The target is a bacterial PIN domain-containing protein: MILYLDTSALVKLYAEEAGSGLVRQRVRDSDLIATSLVAYAEARSALARKGRSREISRPALTQCKKEFERDWLRLHRLPIDETLIRKAGQLAEEYALRALDALHLATADLMQITLRDAVTFACFDDALNKAAEARGLALLVRP

The starting binder is a nanobody: DVQLQASGGGSVQAGGSLRLSCVASQNLSDNAVLGWYRQVPGSQRERVALITPNFRWIAGSVEGRFTISRDNAKNSIYLQMNNLKPEDSAVYYCRAIDGDEYWGQGTQVTVSS

In silico complex, binder last:
Amino acid sequence: MILYLDTSALVKLYAEEAGSGLVRQRVRDSDLIATSLVAYAEARSALARKGRSREISRPALTQCKKEFERDWLRLHRLPIDETLIRKAGQLAEEYALRALDALHLATADLMQITLRDAVTFACFDDALNKAAEARGLALLVRP
Amino acid sequence: DVQLQASGGGSVQAGGSLRLSCVASQNLSDNAVLGWYRQVPGSQRERVALITPNFRWIAGSVEGRFTISRDNAKNSIYLQMNNLKPEDSAVYYCRAIDGDEYWGQGTQVTVSS
């Protein structure tokens, strides 16, 4: 299975919250795990926020960052170019998405088209999941 | 209209090496998505290696043992298979996506213990 993680799903691997068990299981069941390059900055921002809000302790934050850095090198990280950004703009308008959500959707859609294989889209937002389904992506979380 | 010809399979003892070749009948663009897949009879076809414009991927079961490469001058893709194991025995298929999708006819790899 090809699994694309948006940042909300990616962060669940390192910070325990609702859905973390499901994401971990699907990661184990997948042979190719991918995300966007932008997910690095988003994940680091999200983990830092959880530390500031005391959702995770300072030692736990340090450990999560170490694990994230190790895993980041093993993820298939798709770059961002002009063609992809223009597609993301089109999808943002078509599906009323936030910019980075549209970028994740464009990235996963391009991956499915390019590889001619089904891609499972992992995110925890109903609107983004509906858009992903409309693009013919399989969903980790059905709306 | 593109034909992929896979070759280089054969029988080898465990620990041996083989190099699979796949030659395209026409030039493939720099944007082509190339890969090797394998299939044991009665099972689904499994992704082994990909080479794309954006990344290169090797299946975890063969990481460190198999390497995919591309030679544009010879219009070919290769799978170097080292330290072969009996579980690597399968028919190996090359695949190219360059506008359309193309599959090679397959080449048998048999690894005996």

Residues are numbered sequentially along each chain, without an antibody numbering scheme. The site on the target includes Ile2, Leu32 and His76 on strands, Leu115 on a helix, and Asp31, Pro79, Arg116 and Asp117 in loops.

The nanobody's CDR3 meets the target's stretch from Leu115 to Asp117, while CDR2 lies against Asp31, Leu32, His76 and Pro79. From the binder's framework, Arg47 forms salt bridges with both of those aspartates. All structures and binding effects here are computed predictions, and confirming them would take experiments.

## Gly99 to Thr and Asp100 to Glu

Predicted affinity after editing Gly99 to Thr and Asp100 to Glu stands below that of the starting design. In the original CDR3, Gly99 hydrogen-bonds through its backbone to the target's Arg116, which Asp100 only grazes. The edited binder cannot be placed reliably on the target. Both side chains grow, which may disturb the loop, but their effects cannot be separated.

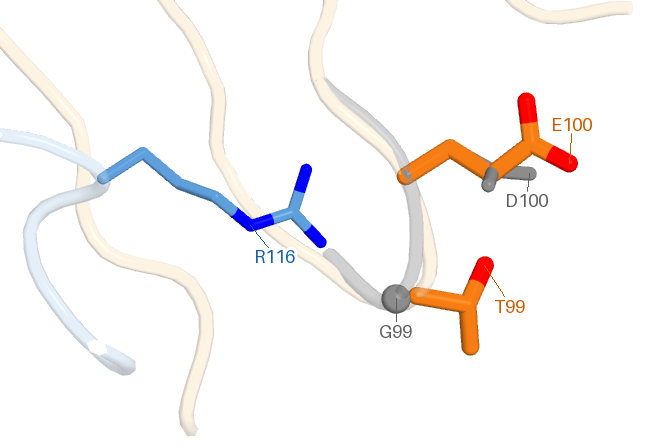
Gly99 to Thr and Asp100 to Glu are overlaid on the earlier pose near Arg116, with old side chains gray, new ones orange and target residues blue. These views use one predicted model apiece and draw its polar contacts as dashes; the description keeps to bonds found in a majority of the models.

## Phe55 to Tyr

Checked computationally, Phe55 to Tyr looks like a wash. In CDR2, Phe55 rests against the target's His76. Tyrosine keeps that contact and also reaches the target's Leu78, but the extra reach brings no clear benefit, so the edit is not carried forward.

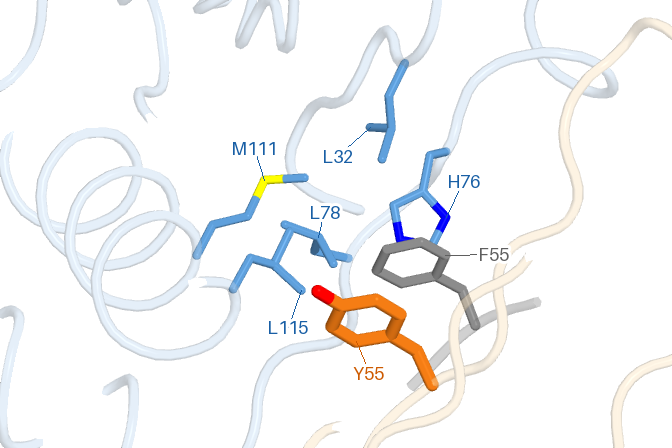
Phe55 to Tyr is shown with the target's Leu32, His76, Leu78, Met111 and Leu115.

## Ile97 to Asp

The design with Ile97 to Asp is predicted to bind less strongly than the starting one. Ile97, in CDR3, packs against the target's Leu115 and Arg116, and with aspartate no dependable pose emerges. An acid beside an arginine may sound attractive, but losing a nonpolar contact and putting a charge next to leucine probably costs more than it returns.

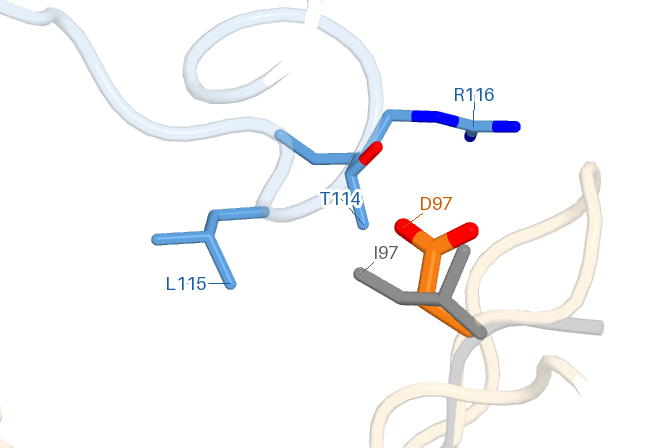
Ile97 to Asp is overlaid on the earlier pose beside the target's Thr114, Leu115 and Arg116.

## Glu101 to Asn

Against the target, Glu101 to Asn makes for a worse predicted binder. This CDR3 glutamate only brushes the target's Arg116, yet the binder's placement becomes uncertain without it. Charges attract without close contact, so the acid may help hold the loop near that arginine.

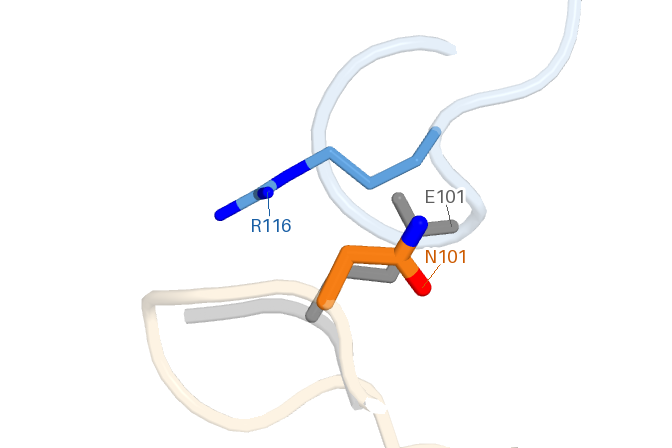
Glu101 to Asn is overlaid on the earlier pose next to the target's Arg116.

## Thr52 to Gly and Arg56 to Leu

With Thr52 to Gly and Arg56 to Leu, modelled affinity rises above that of the starting design, and both CDR2 edits are carried forward. Thr52 lightly touches the target's Leu115, whereas glycine makes no lasting contact. Position 56 skims the target's His76 as either arginine or leucine.

The new contact appears nearby, where the binder's Phe55 now packs against the target's Leu115. Glycine may give the loop room to settle, though neither edit can take the credit alone.

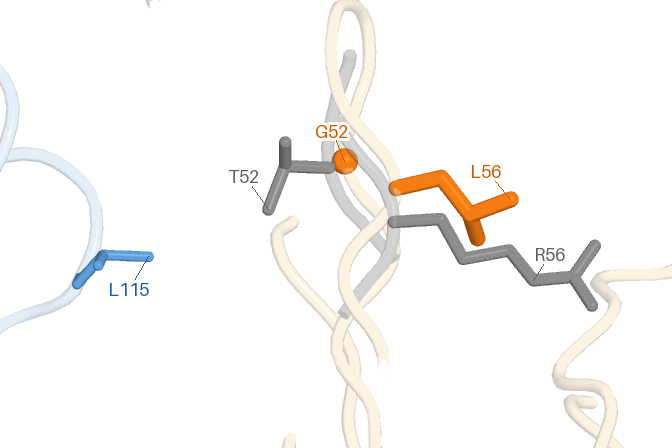
Thr52 to Gly and Arg56 to Leu are shown with the target's Leu115.

## Ile97 to Val

In the predictions, Ile97 to Val looks like an upgrade, and it becomes part of the best design so far. Valine gives up isoleucine's contact with the target's Leu115 but stays against Arg116, which gains a salt bridge to the binder's Asp100. Unlike the earlier aspartate, valine keeps the position nonpolar and branched, and its smaller size may let CDR3 fit better around the arginine.

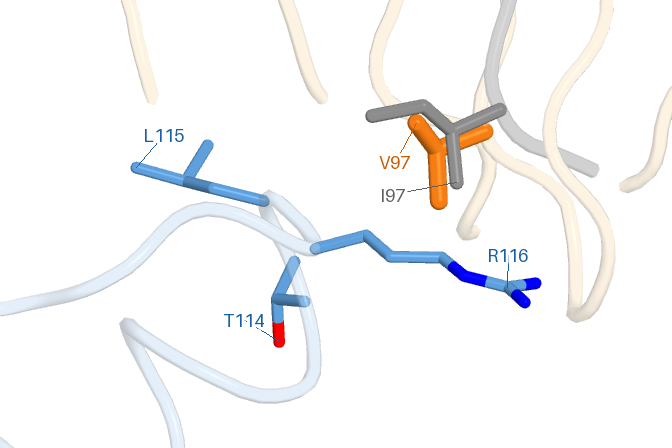
Ile97 to Val is shown beside the target's Thr114, Leu115 and Arg116.

## Gly99 to Phe

With Gly99 to Phe, the nanobody is expected to bind far less strongly than the best design so far. The backbone hydrogen bond from position 99 to the target's Arg116 survives, but the binder's Arg95 loses its salt bridge to the target's Asp117. A bulky ring in place of flexible glycine plausibly reshapes CDR3, so the cost shows up several residues away.

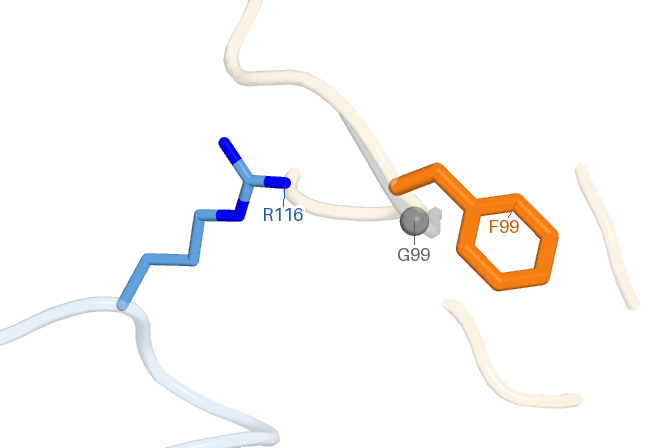
Gly99 to Phe is shown next to the target's Arg116.

## Arg95 to Tyr and Asp100 to Glu

Together, Arg95 to Tyr and Asp100 to Glu make for a far worse predicted binder. Before the edits, Arg95 hydrogen-bonds to the target's backbone at Leu115 and Arg116 and pairs with its Asp117, while Asp100 pairs with its Arg116. Afterwards there is no trustworthy pose. Losing the arginine's network is the likelier cause, but this design alone cannot show that.

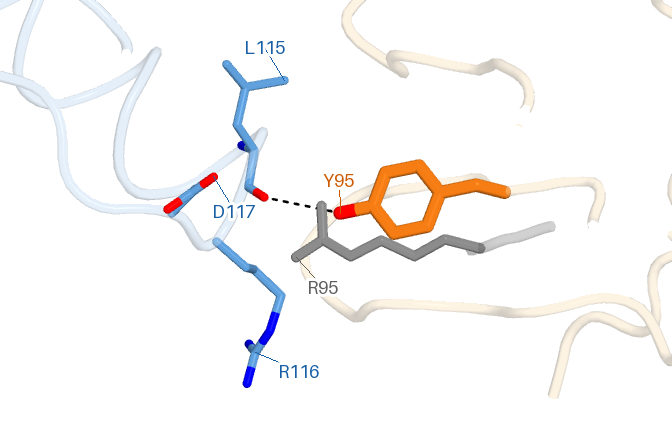
Arg95 to Tyr is shown with the target's Leu115, Arg116 and Asp117.

## Asp100 to Leu

Computed affinity after Asp100 to Leu stands about level with that of the best design so far, so aspartate stays. Leucine gives up the salt bridge to the target's Arg116 and keeps only a glancing contact. That bridge appears to be worth little, perhaps because water competes for both charges. It may therefore not be the reason valine helps at position 97.

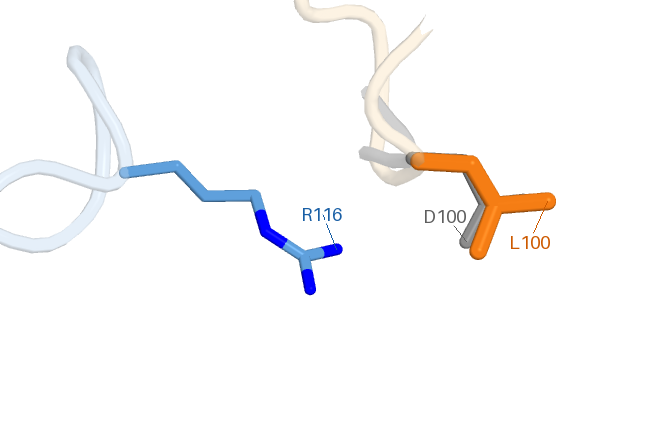
Asp100 to Leu is shown beside the target's Arg116.

## Leu50 to Val

Modelled against the target, Leu50 to Val looks like a large downgrade. Leu50, in CDR2, makes only faint contact with the target's Leu32 and Leu115, and the valine design has no reliable placement. Those contacts do not explain so large a loss. Leucine may instead support the shape of the binder's own surface.

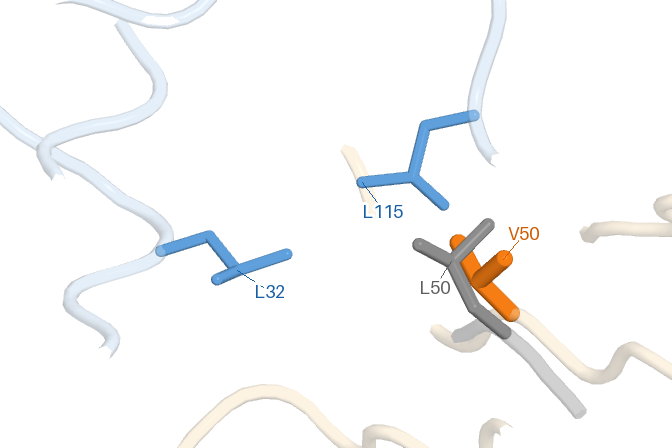
Leu50 to Val is shown with the target's Leu32 and Leu115.

## Arg95 to Gln

The design with Arg95 to Gln is predicted to bind much more weakly than the best design so far. Arginine's hold on the target's Leu115, Arg116 and Asp117 gives way to an uncertain pose. Glutamine can donate hydrogen bonds, but it is shorter and neutral, so polarity alone does not seem to be enough here.

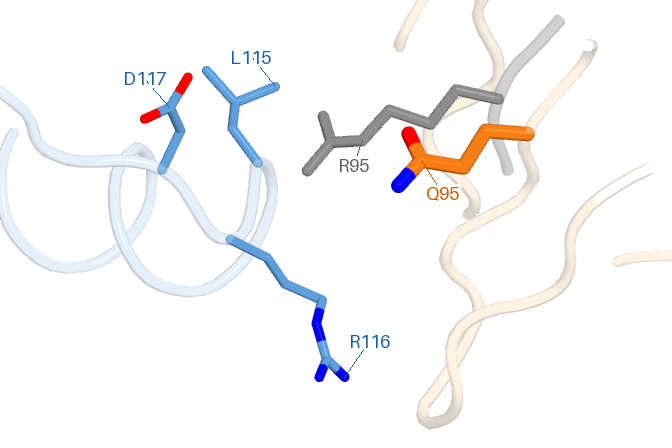
Arg95 to Gln is shown near the target's Leu115, Arg116 and Asp117.

## Arg95 to Tyr

On its own, Arg95 to Tyr makes for a far worse binder in the predictions. Again no convincing pose appears, this time with the binder's Asp100 untouched, so tyrosine is enough to account for a loss like that of the earlier pair. Its ring offers bulk and a hydroxyl, but no positive charge for the target's Asp117.

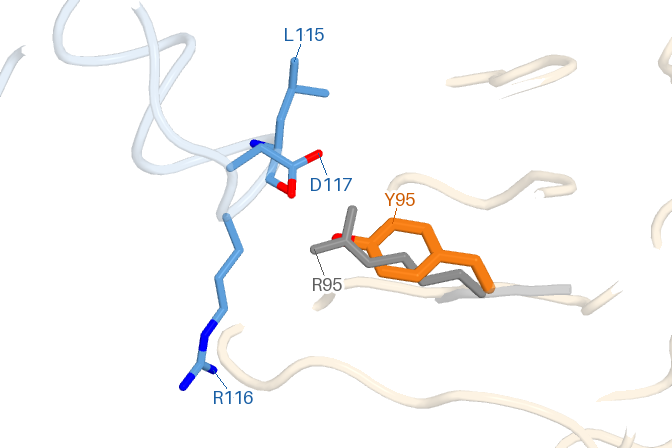
Arg95 to Tyr is overlaid on the earlier pose with the target's Leu115, Arg116 and Asp117.

## Phe55 to Ile

Predicted affinity after Phe55 to Ile stands above that of the best design so far, and the edit is kept. Phenylalanine touches the target's His76 and Leu115, while isoleucine retains only His76. Next door, the binder's Asn54 gains a backbone hydrogen bond to that histidine, suggesting that the smaller side chain lets CDR2 sit closer to the strand.

The binder's Asp100 also loses its salt bridge to the target's Arg116, another sign that this pairing is dispensable.

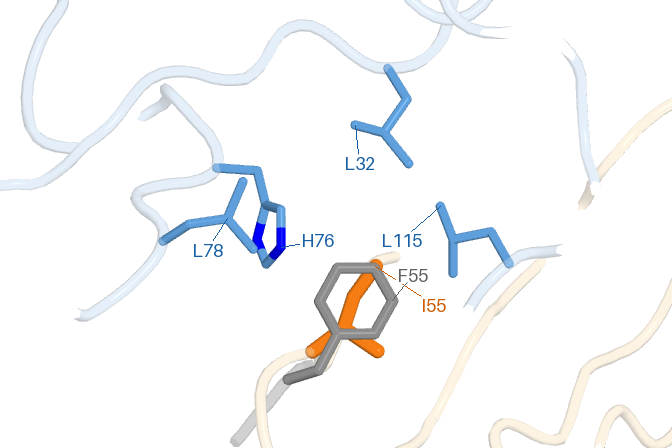
Phe55 to Ile is shown among the target's Leu32, His76, Leu78 and Leu115.

## Val97 to Arg and Asp100 to Asn

Checked computationally, Val97 to Arg with Asp100 to Asn looks like a steep downgrade. Val97 lies against the target's Arg116 and Asp100 just reaches it, but the edited design cannot be positioned with confidence. Adding a positive charge and removing a negative one beside that arginine could cause repulsion, although each edit's share is unknown.

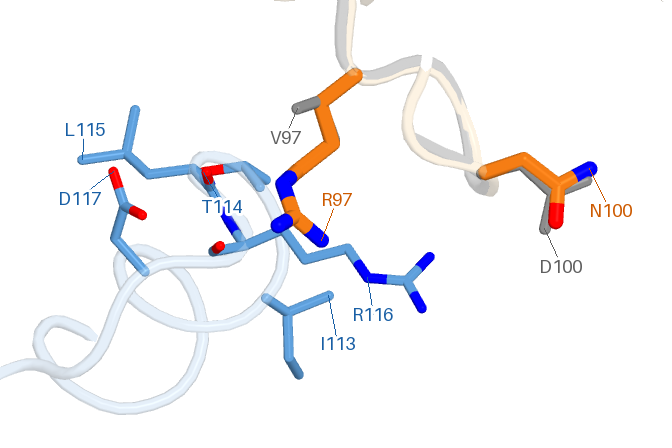
Val97 to Arg and Asp100 to Asn are overlaid on the earlier pose along the target's Ile113 to Asp117.

## Arg95 to Ile

With Arg95 to Ile, the nanobody is expected to bind far less strongly than the best design so far. Isoleucine's side chain can neither hydrogen-bond to the target's backbone at Leu115 and Arg116 nor pair with its Asp117, and no dependable pose results. Like the polar and aromatic replacements, a hydrophobic one seems unable to stand in for arginine.

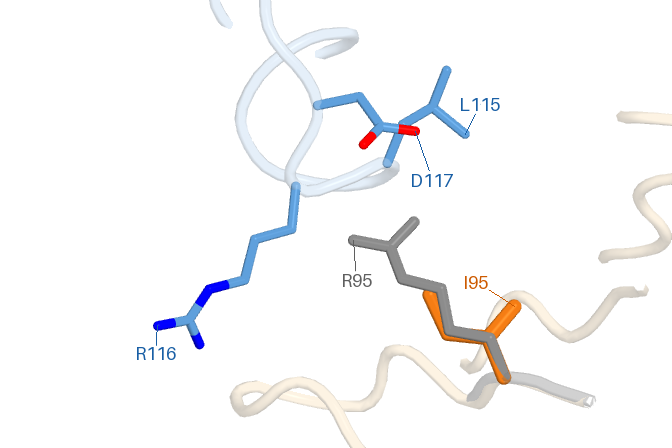
Arg95 to Ile is overlaid on the earlier pose beside the target's Leu115, Arg116 and Asp117.

## Val33 to Tyr

Against the target, Val33 to Tyr makes for a worse modelled binder. Either side chain at this CDR1 position packs against the target's Leu115, but with tyrosine the binder's Glu101 no longer rests on the target's Arg116. The larger ring may nudge CDR3 out of place while finding no new partner of its own.

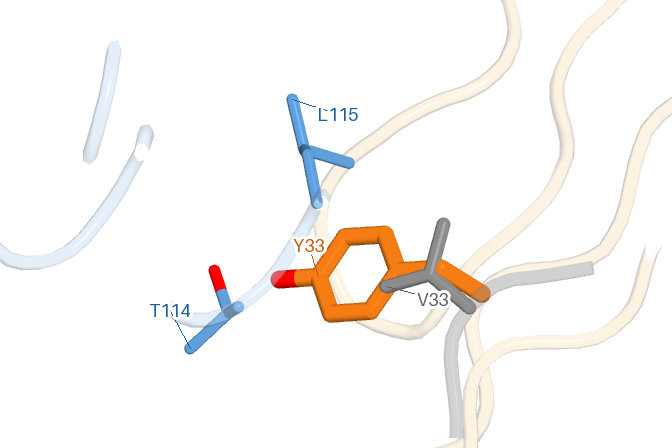
Val33 to Tyr is shown with the target's Thr114 and Leu115.

## Leu50 to Lys

Computed affinity after Leu50 to Lys falls far below that of the best design so far. Leucine sits just within reach of the target's Leu32 and Leu115, and lysine leaves the pose unresolved. A charge is probably costly in such nonpolar surroundings. Since valine also fares badly, leucine's shape seems to matter as well.

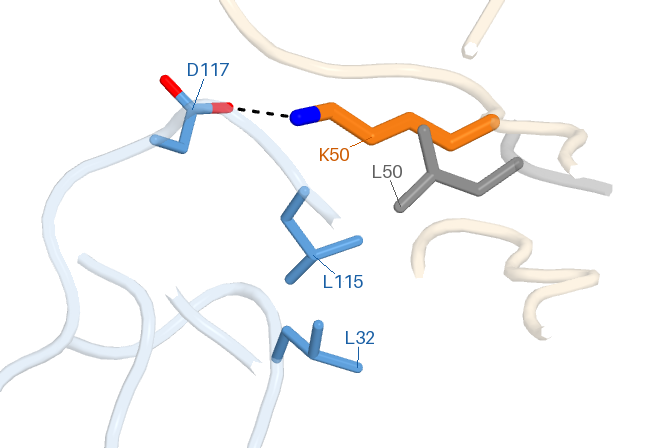
Leu50 to Lys is shown with the target's Leu32, Leu115 and Asp117.

## Asn54 to Leu

In the predictions, Asn54 to Leu looks like a wash, and asparagine stays. Both residues pack against the target's Pro79 and make a backbone hydrogen bond to its His76. That bond does not need asparagine's side chain, which may explain why a similarly sized nonpolar one serves about as well.

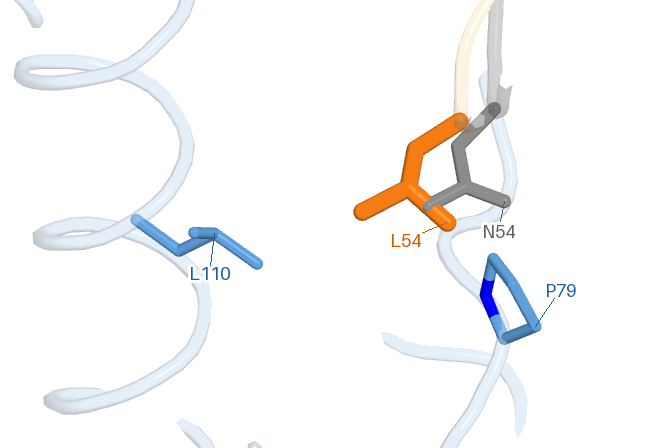
Asn54 to Leu is shown near the target's Pro79 and Leu110.

## The best design overall

The best design carries Thr52 to Gly, Phe55 to Ile, Arg56 to Leu and Ile97 to Val: DVQLQASGGGSVQAGGSLRLSCVASQNLSDNAVLGWYRQVPGSQRERVALIGPNILWIAGSVEGRFTISRDNAKNSIYLQMNNLKPEDSAVYYCRAVDGDEYWGQGTQVTVSS

It is predicted to bind far better than the starting nanobody, with moderate confidence in the modelled interface.

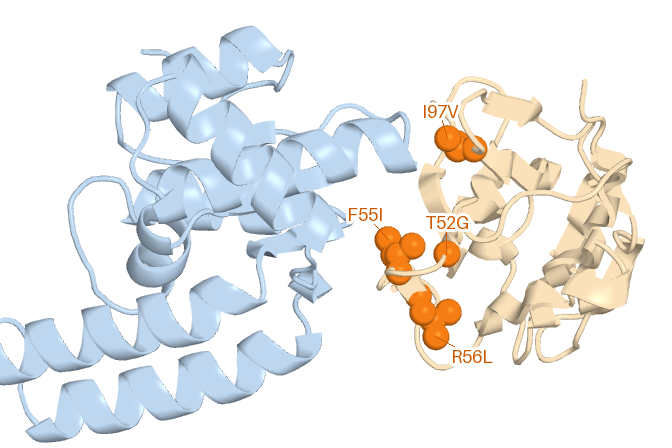
The final complex is shown with the target pale blue, the binder pale orange and the side chains that differ from the start as orange spheres.

## What this target wants

The predictions most clearly favor arginine at binder position 95, where it engages the target's backbone at Leu115 and Arg116 and the charge of Asp117. Three other binder residues contribute, though no edit tests them. Tyr37 hydrogen-bonds to the target's Asp117, Arg47 pairs with its Asp31 and Asp117, and Trp57 lies over its Asp31 and Leu32.

Around this polar core, the predictions favor modest nonpolar side chains on the binder: Val33 against the target's Leu115, Ile55 against its His76 and Val97 against its Arg116. They also favor keeping the binder's Leu50, Gly99 and Glu101, and taking Gly52 and Leu56 as a pair. Positions 54 and 100 are more forgiving, each accepting leucine with little change.

The edits to avoid, by these predictions, are those that replace Arg95, shorten Leu50, add bulk at 33 or 99, or put a charge at 50 or 97.